# A minibinder at the loops of a YokE-like PH domain

Let's begin with the surface the binder covers. Our target is a YokE-like PH domain-containing protein from Bacillota, and it presents a loop rich in leucine and isoleucine beside another carrying methionine, alanine and glycine. Nearby strands add polar and charged side chains. Across this patch lies a three-helix minibinder of 71 residues.

Here is the target: MLNLEKVKEELNKRNFSYKNNIVPGHSTYKVKWILPAGPVIVIASERATSYLFGFDEKGIHVFPVEGNWNILDCCLIEWKNITKFEMKKGILLENTMNITTNEMKVSLKINKMVAGNPWVKENIKELEELNYYKK

And the starting binder: MDFEEFFGLSDELIEKIRDQASYLVYNLKESGISYDKALKIVDEVSDFLSPKIYAVFKYFYLQALEEFYNQ

A model of the two together, with the target as the first chain:
């Protein structure tokens, strides 16, 4: 089960400040994460991969996770490198997050709920009020 | 009568409902949630969906539950 206190502990180890700015998400394909002027990062996973996404003034922090929501890695997509950011609200259990940089265009699903974790809904509400920290 | 005809839902919407129901079950299985607990967890979904959509979601959810848990 997703456990917020465990997530906070792991984020603190990675110097990410939790302020209700984490949402769970997933992909329906194998995403190729490409950082500007840096190495290509291939997050090894199944066809569908789960993530935690963190938003702050720096950009979008990508935390790929394994089965028990354990963080495997992290990368940062800085706002200065994002040419298009779109959060499309869905009528079911998912929103769609589209991120475009000069190096990549990715489309991800944001989980509106995770069983037993009502904080997910509240975090989405708070992030919407802050426009996901988008500059 | 199939769900699409009964509820007037488009094929595209029904496919999305099925995909999201399957994804939820997949996550529960990967998290080690028991079959009996998973049967009750679908109740949390009702707060997010209209009654018509929830009925279709629960149908696909229960199918995915049997498929992923092999029962």
């Amino acid at each position: 089960m997703l456990n917020l206190e465990k997530v906070k502990e792991e984020l603190n180890k990675r110097n990410f400040s939790y302020k209700n700015n984490i949402v769970p998400g997933h992909s329906t394909y194998k995403v190729k994460w490409i950082l500007p002027a840096g190495p290509v990062i291939v997050i090894a996973s199944e066809r569908a991969t789960s993530y935690l996404f963190g938003f702050d003034e720096k950009g979008i922090h990508v935390f790929p996770v394994e089965g028990n929501w354990n963080i495997l890695d992290c990368c940062l997509i800085e706002w200065k490198n994002i040419t298009k950011f779109e959060m499309k609200k869905g009528i079911l259990l998912e929103n769609t997050m589209n991120i475009t940089t000069n190096e990549m265009k990715v489309s991800l699903k944001i989980n509106k709920m995770v069983a037993g974790n009502p904080w997910v809904k509240e975090n989405i509400k708070e992030l919407e009020e802050l426009n996901y920290y988008k500059k | 009568m199939d769900f699409e005809e009964f509820f007037g839902l488009s094929d595209e919407l029904i496919e999305k409902i099925r995909d999201q129901a399957s994804y939820l079950v997949y996550n529960l299985k990967e998290s080690g949630i028991s079959y009996d607990k998973a049967l009750k967890i679908v109740d949390e979904v009702s707060d997010f969906l209209s009654p018509k959509i929830y009925a279709v979601f629960k149908y696909f959810y229960l199918q995915a539950l049997e498929e992923f848990y092999n029962q």

Every structure and every verdict on binding here is computed from a modelled interface, and none is measured. We make each mutant from the best design so far, the incumbent, and compare the two. Substitutions are always in the binder.

## Beside the target's N-terminus

We start with I33V, in a binder loop where isoleucine rests against target M1. This substitution is expected to leave affinity about the same, so the incumbent stays. Valine still reaches M1, which suggests that the extra methyl group adds little.

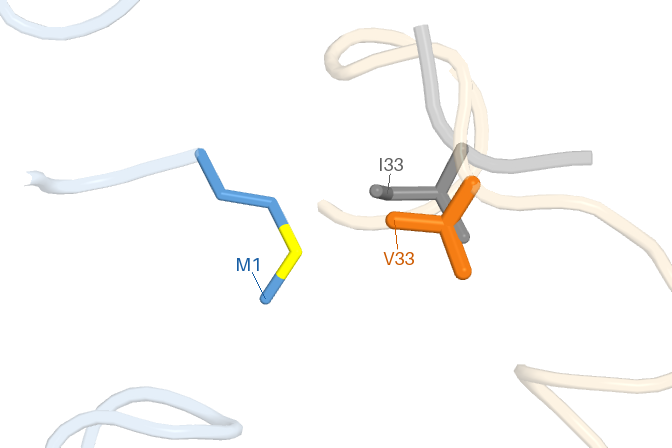
I33V beside target M1, with the old side chain gray, the new one orange and target residues blue. Each close-up shows one of several predicted models, with close polar atoms joined by dashes; the text goes by what most predictions agree on, which may be fewer bonds.

## Across the two target loops

Now take E44R in helix 2. The glutamate lies against target A115 and hydrogen-bonds to the backbone of G116. Basically, E44R pushes predicted binding sharply downward, and the binder can no longer be placed reliably. A carboxylate can accept a hydrogen bond from a backbone NH, a job that arginine, a donor, presumably cannot take over.

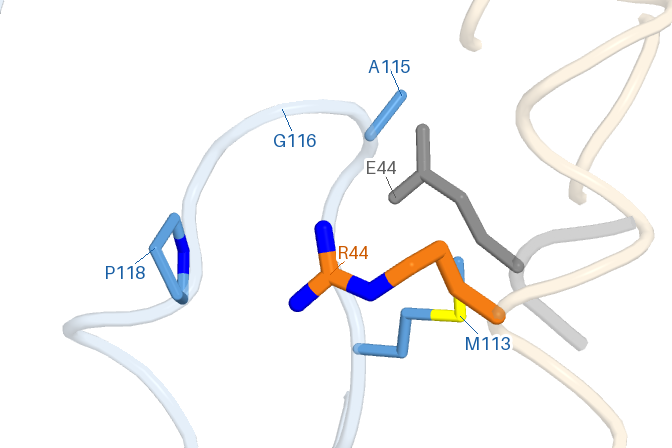
E44R with target M113, A115, G116 and P118.

Over in helix 1, I17W replaces an isoleucine that touches target L92. One would expect this mutant to bind far more weakly than the incumbent. No dependable arrangement of the complex emerges. Tryptophan is hydrophobic too, but its broad ring may simply not fit.

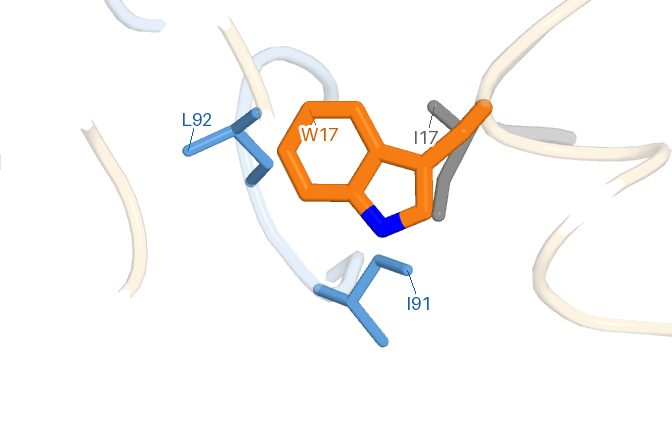
I17W with target I91 and L92.

E44L returns us to the glutamate that meets target A115 and G116. Leucine here is expected to lower affinity greatly, and the binder's placement is again uncertain. Since a neutral side chain also fails, arginine's positive charge is unlikely to be the whole story. Both mutants give up the hydrogen-bond acceptor.

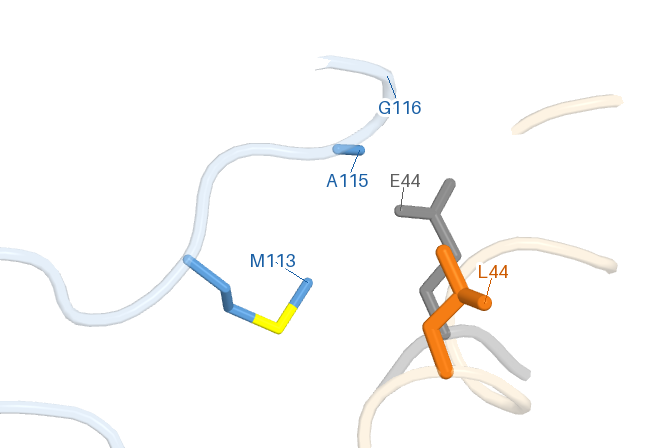
E44L with target M113, A115 and G116.

Next is Q20W in helix 1. The glutamine nestles against target L92 and E94, hydrogen-bonding to E94 and to the backbone of L93. The predicted change in binding is a large decrease, with no trustworthy complex to inspect. Glutamine's slim amide both donates and accepts hydrogen bonds, and a bulky indole probably cannot stand in for it.

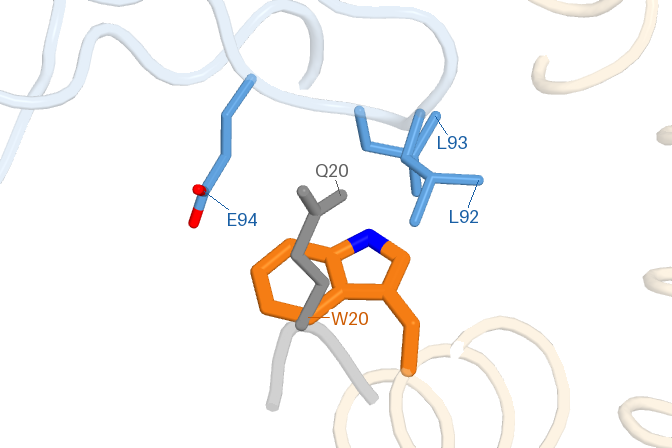
Q20W with target L92, L93 and E94.

## Helix 1 and the target's strands

S31E changes a helix 1 serine that only grazes target N68. Basically, this substitution pushes predicted binding upward. The glutamate hydrogen-bonds to target W69, probably because its greater length brings an acceptor within reach of the indole NH. We carry S31E forward in a new incumbent.

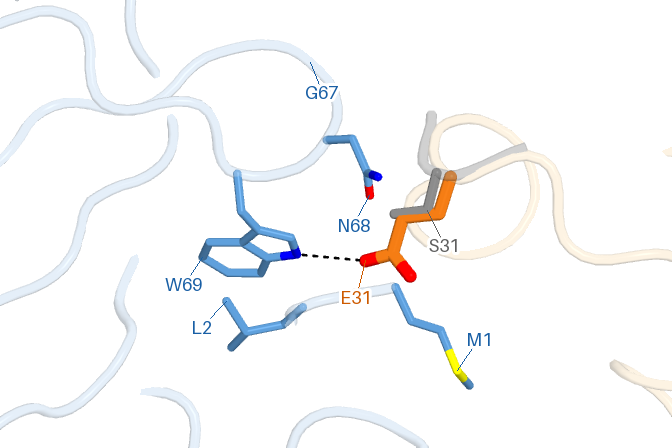
S31E with target M1, L2, N68 and W69.

Now we pair M1S with Y23A. The binder's own M1, in a loop, has no lasting contact with the target, while Y23 in helix 1 leans on target H26 and hydrogen-bonds to it. One would expect this mutant to bind more weakly. Neither new residue engages the target, binder E31 loses its bond to W69, and binder E44 comes away from A115. The tyrosine is the likelier cause, though the pair alone cannot establish that.

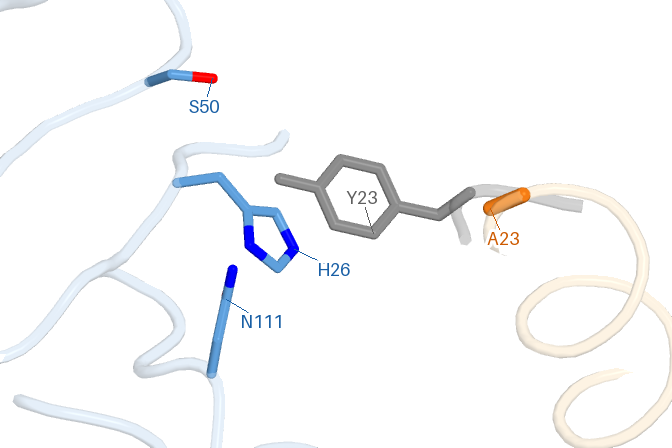
Y23A with target H26, S50 and N111.

Y23N changes only that tyrosine, the partner of target H26. Asparagine here is expected to lower affinity. It finds no stable partner, and the bond from binder E31 to target W69 disappears again. Polarity alone seems insufficient, and the ring's reach may help seat this helix.

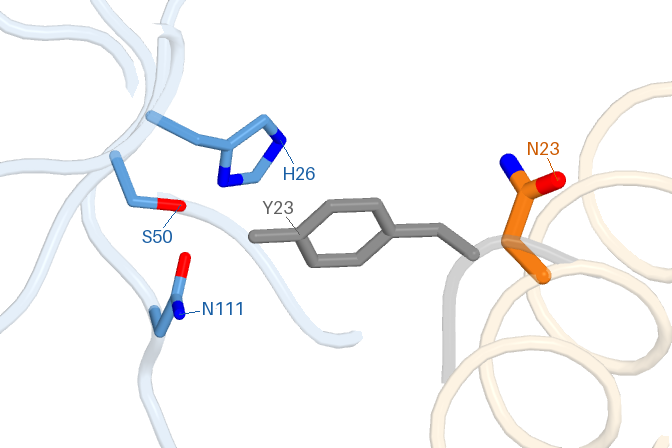
Y23N with target H26, S50 and N111.

Earlier in the same helix come K16D and D19R. The lysine just brushes target L92, and the aspartate makes no sustained contact. The predicted change in binding is an increase, so both substitutions join S31E in the incumbent. D16 now sits against L92, and R19 forms a salt bridge with target E94. There are apparent costs: R19 approaches the like-charged target K109, and binder Y23 loses its hydrogen bond to H26 while still touching it. The salt bridge is an attractive explanation, but neither substitution is tested alone.

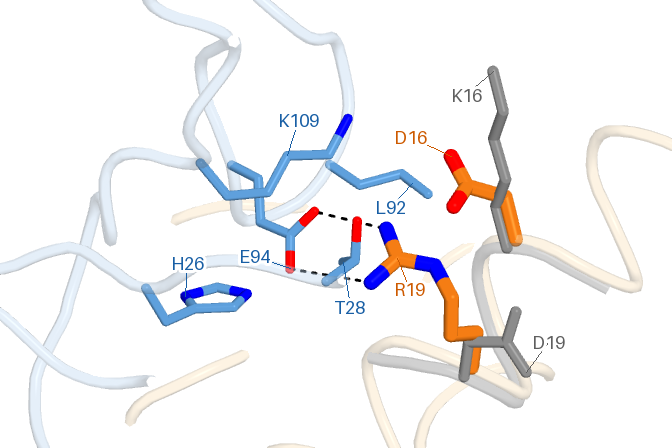
K16D and D19R with target H26, T28, L92, E94 and K109.

## The helical bundle and the leucine loop

V45P alters a helix 2 valine that rests on target L93. Basically, proline sends predicted binding steeply downward. Position 45 loses touch with the target, binder L13 and D16 leave L92, and binder I41 leaves A115. New contacts, from binder L24 to L93 and binder F57 to L92, do not compensate. Proline lacks the backbone NH that a helix uses, so it probably distorts helix 2 and shifts the fit.

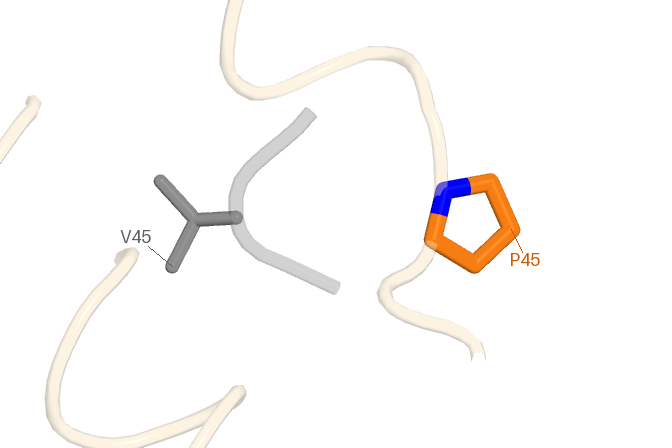
V45P, with the old binder laid onto the new pose and no target residue close enough to draw.

In helix 3, Y61F and E67K replace residues that have no consistent contact with the target. One would expect this mutant to bind less tightly than the incumbent. Both positions stay off the interface, while binder Y23 gains a hydrogen bond to target S50 and binder F48 loses contact with target K112. These contacts do not really explain the result.

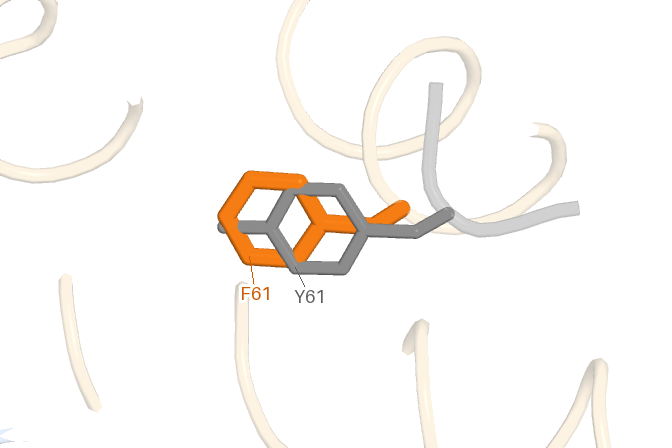
Y61F, with no target residue close enough to draw.

I17L with E44K revisits the isoleucine on target L92 and the glutamate at target A115 and G116. Together they are expected to lower affinity severely, leaving no convincing bound structure. Lysine cannot accept the backbone hydrogen bond, which fits the earlier mutants at 44, but I17L may contribute too.

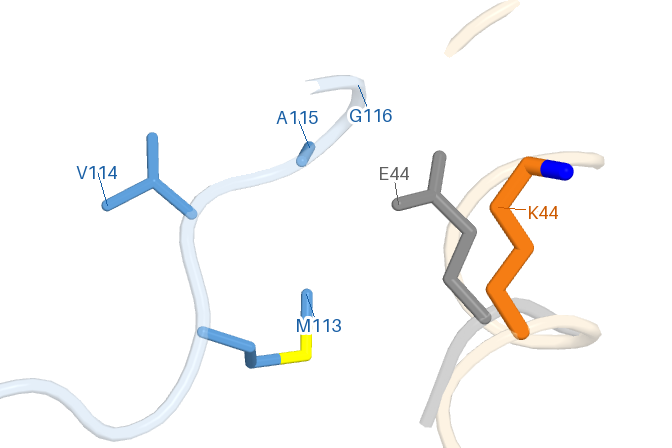
E44K, with the mutant laid onto the earlier design's pose, near target M113, V114, A115 and G116.

F57H changes a helix 3 phenylalanine that presses against target L93. The predicted effect on binding is a large decrease, and the binder finds no well-defined position. Histidine is smaller and more polar, and is probably a poor match for this greasy spot.

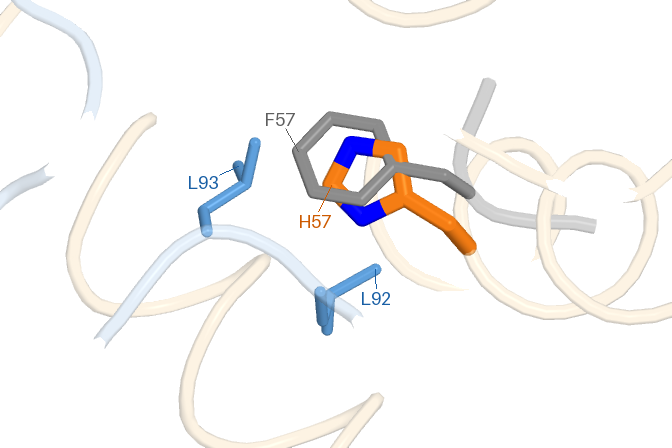
F57H with target L92 and L93.

Consider L28I together with L49N. Binder L28, in helix 1, skims target A115, while L49, in a loop, contacts both L92 and L93. Basically, the pair pushes modelled binding downward. I28 still only skims A115. N49 keeps L92 and hydrogen-bonds to its backbone, but lets go of L93. Elsewhere, binder Q20, L24 and N27 gain contacts, while L13, D16 and I41 lose theirs. New hydrogen bonds may not repay the lost hydrophobic packing, though we cannot separate the two substitutions.

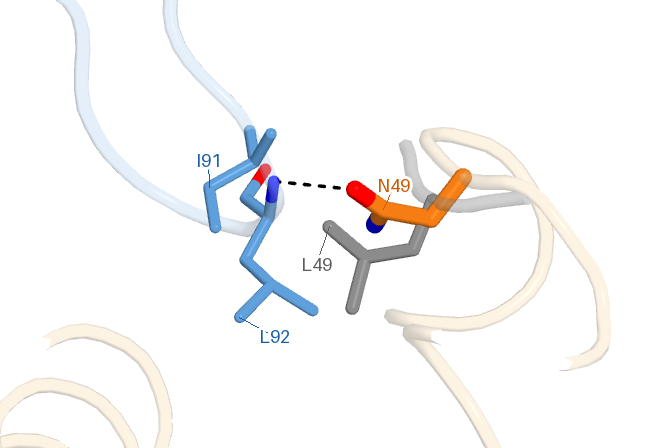
L49N, with the old binder laid onto the new pose, near target I91 and L92.

## The polar flanks

E44S puts a short hydroxyl side chain where glutamate meets target A115 and G116. One would expect weaker binding than the incumbent's. Serine makes only a glancing contact with target M113 and seems too short to reach the G116 backbone. The loss is milder than with the other replacements here, perhaps because serine is easier to accommodate, though the backgrounds are not all the same.

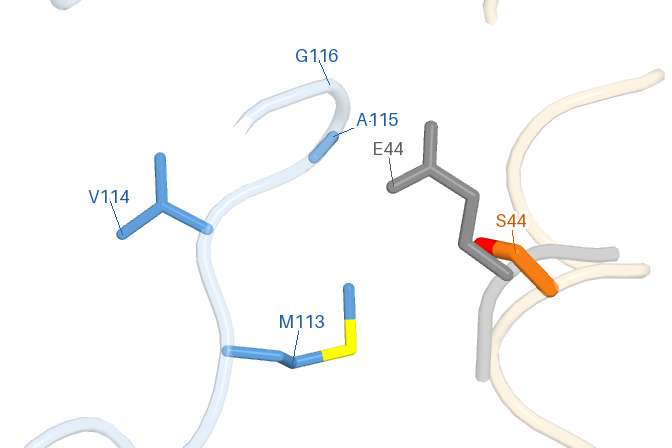
E44S with target M113, V114, A115 and G116.

Y23A now comes with D47E. The tyrosine lies against target H26, and the aspartate, in helix 2, has no regular target partner. The predicted change in binding is a decrease. E47 forms a salt bridge with target K121, binder L24 reaches A115, and binder R19 moves clear of K109. However, A23 leaves H26, binder F48 leaves K112, and binder E31 trades its bond to W69 for one to the backbone of target L2. As in the other mutants at 23, losing the ring plausibly unsettles helix 1. The effect of D47E alone remains unknown.

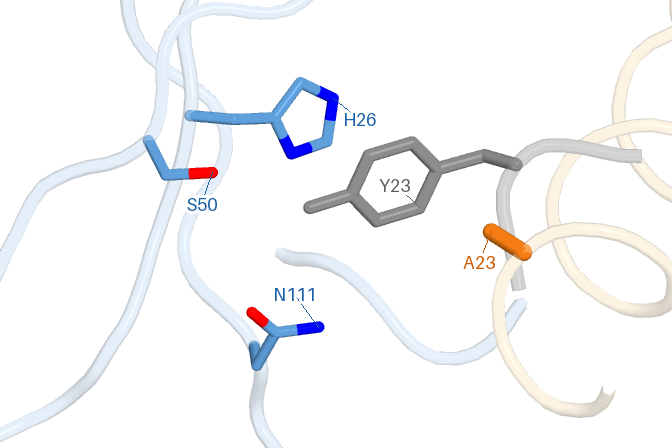
Y23A near target H26, S50 and N111.

## The whole interface

The best design overall carries K16D, D19R and S31E. It is predicted to bind far better than the starting binder, and its interface is modelled with confidence.

Its sequence is: MDFEEFFGLSDELIEDIRRQASYLVYNLKEEGISYDKALKIVDEVSDFLSPKIYAVFKYFYLQALEEFYNQ

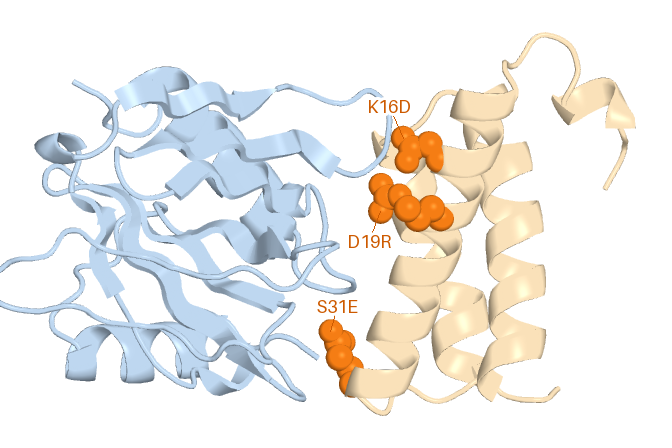
The final complex, with the target pale blue, the binder pale orange and the side chains of K16D, D19R and S31E as orange spheres.

So what does this target want? The predictions favor a hydrophobic cradle around target L92 and L93, built from binder L13, I17, V45, F48, L49, I53 and F57. They also favor polar side chains that reach the target's loop backbones: glutamine at 20 for L93, and glutamate at 44 for G116.

Toward the strands, they favor tyrosine at binder position 23 against H26 and glutamate at 31 for W69. Aspartate at 16 and arginine at 19 are favored as a pair, meeting target L92 and E94. Position 33 accepts either isoleucine or valine.

The predictions argue against tryptophan at 17 or 20, proline at 45, histidine at 57 and, less certainly, a polar residue at 49. They also discourage shrinking Y23 or replacing E44, since every mutant that does either is predicted to bind more weakly.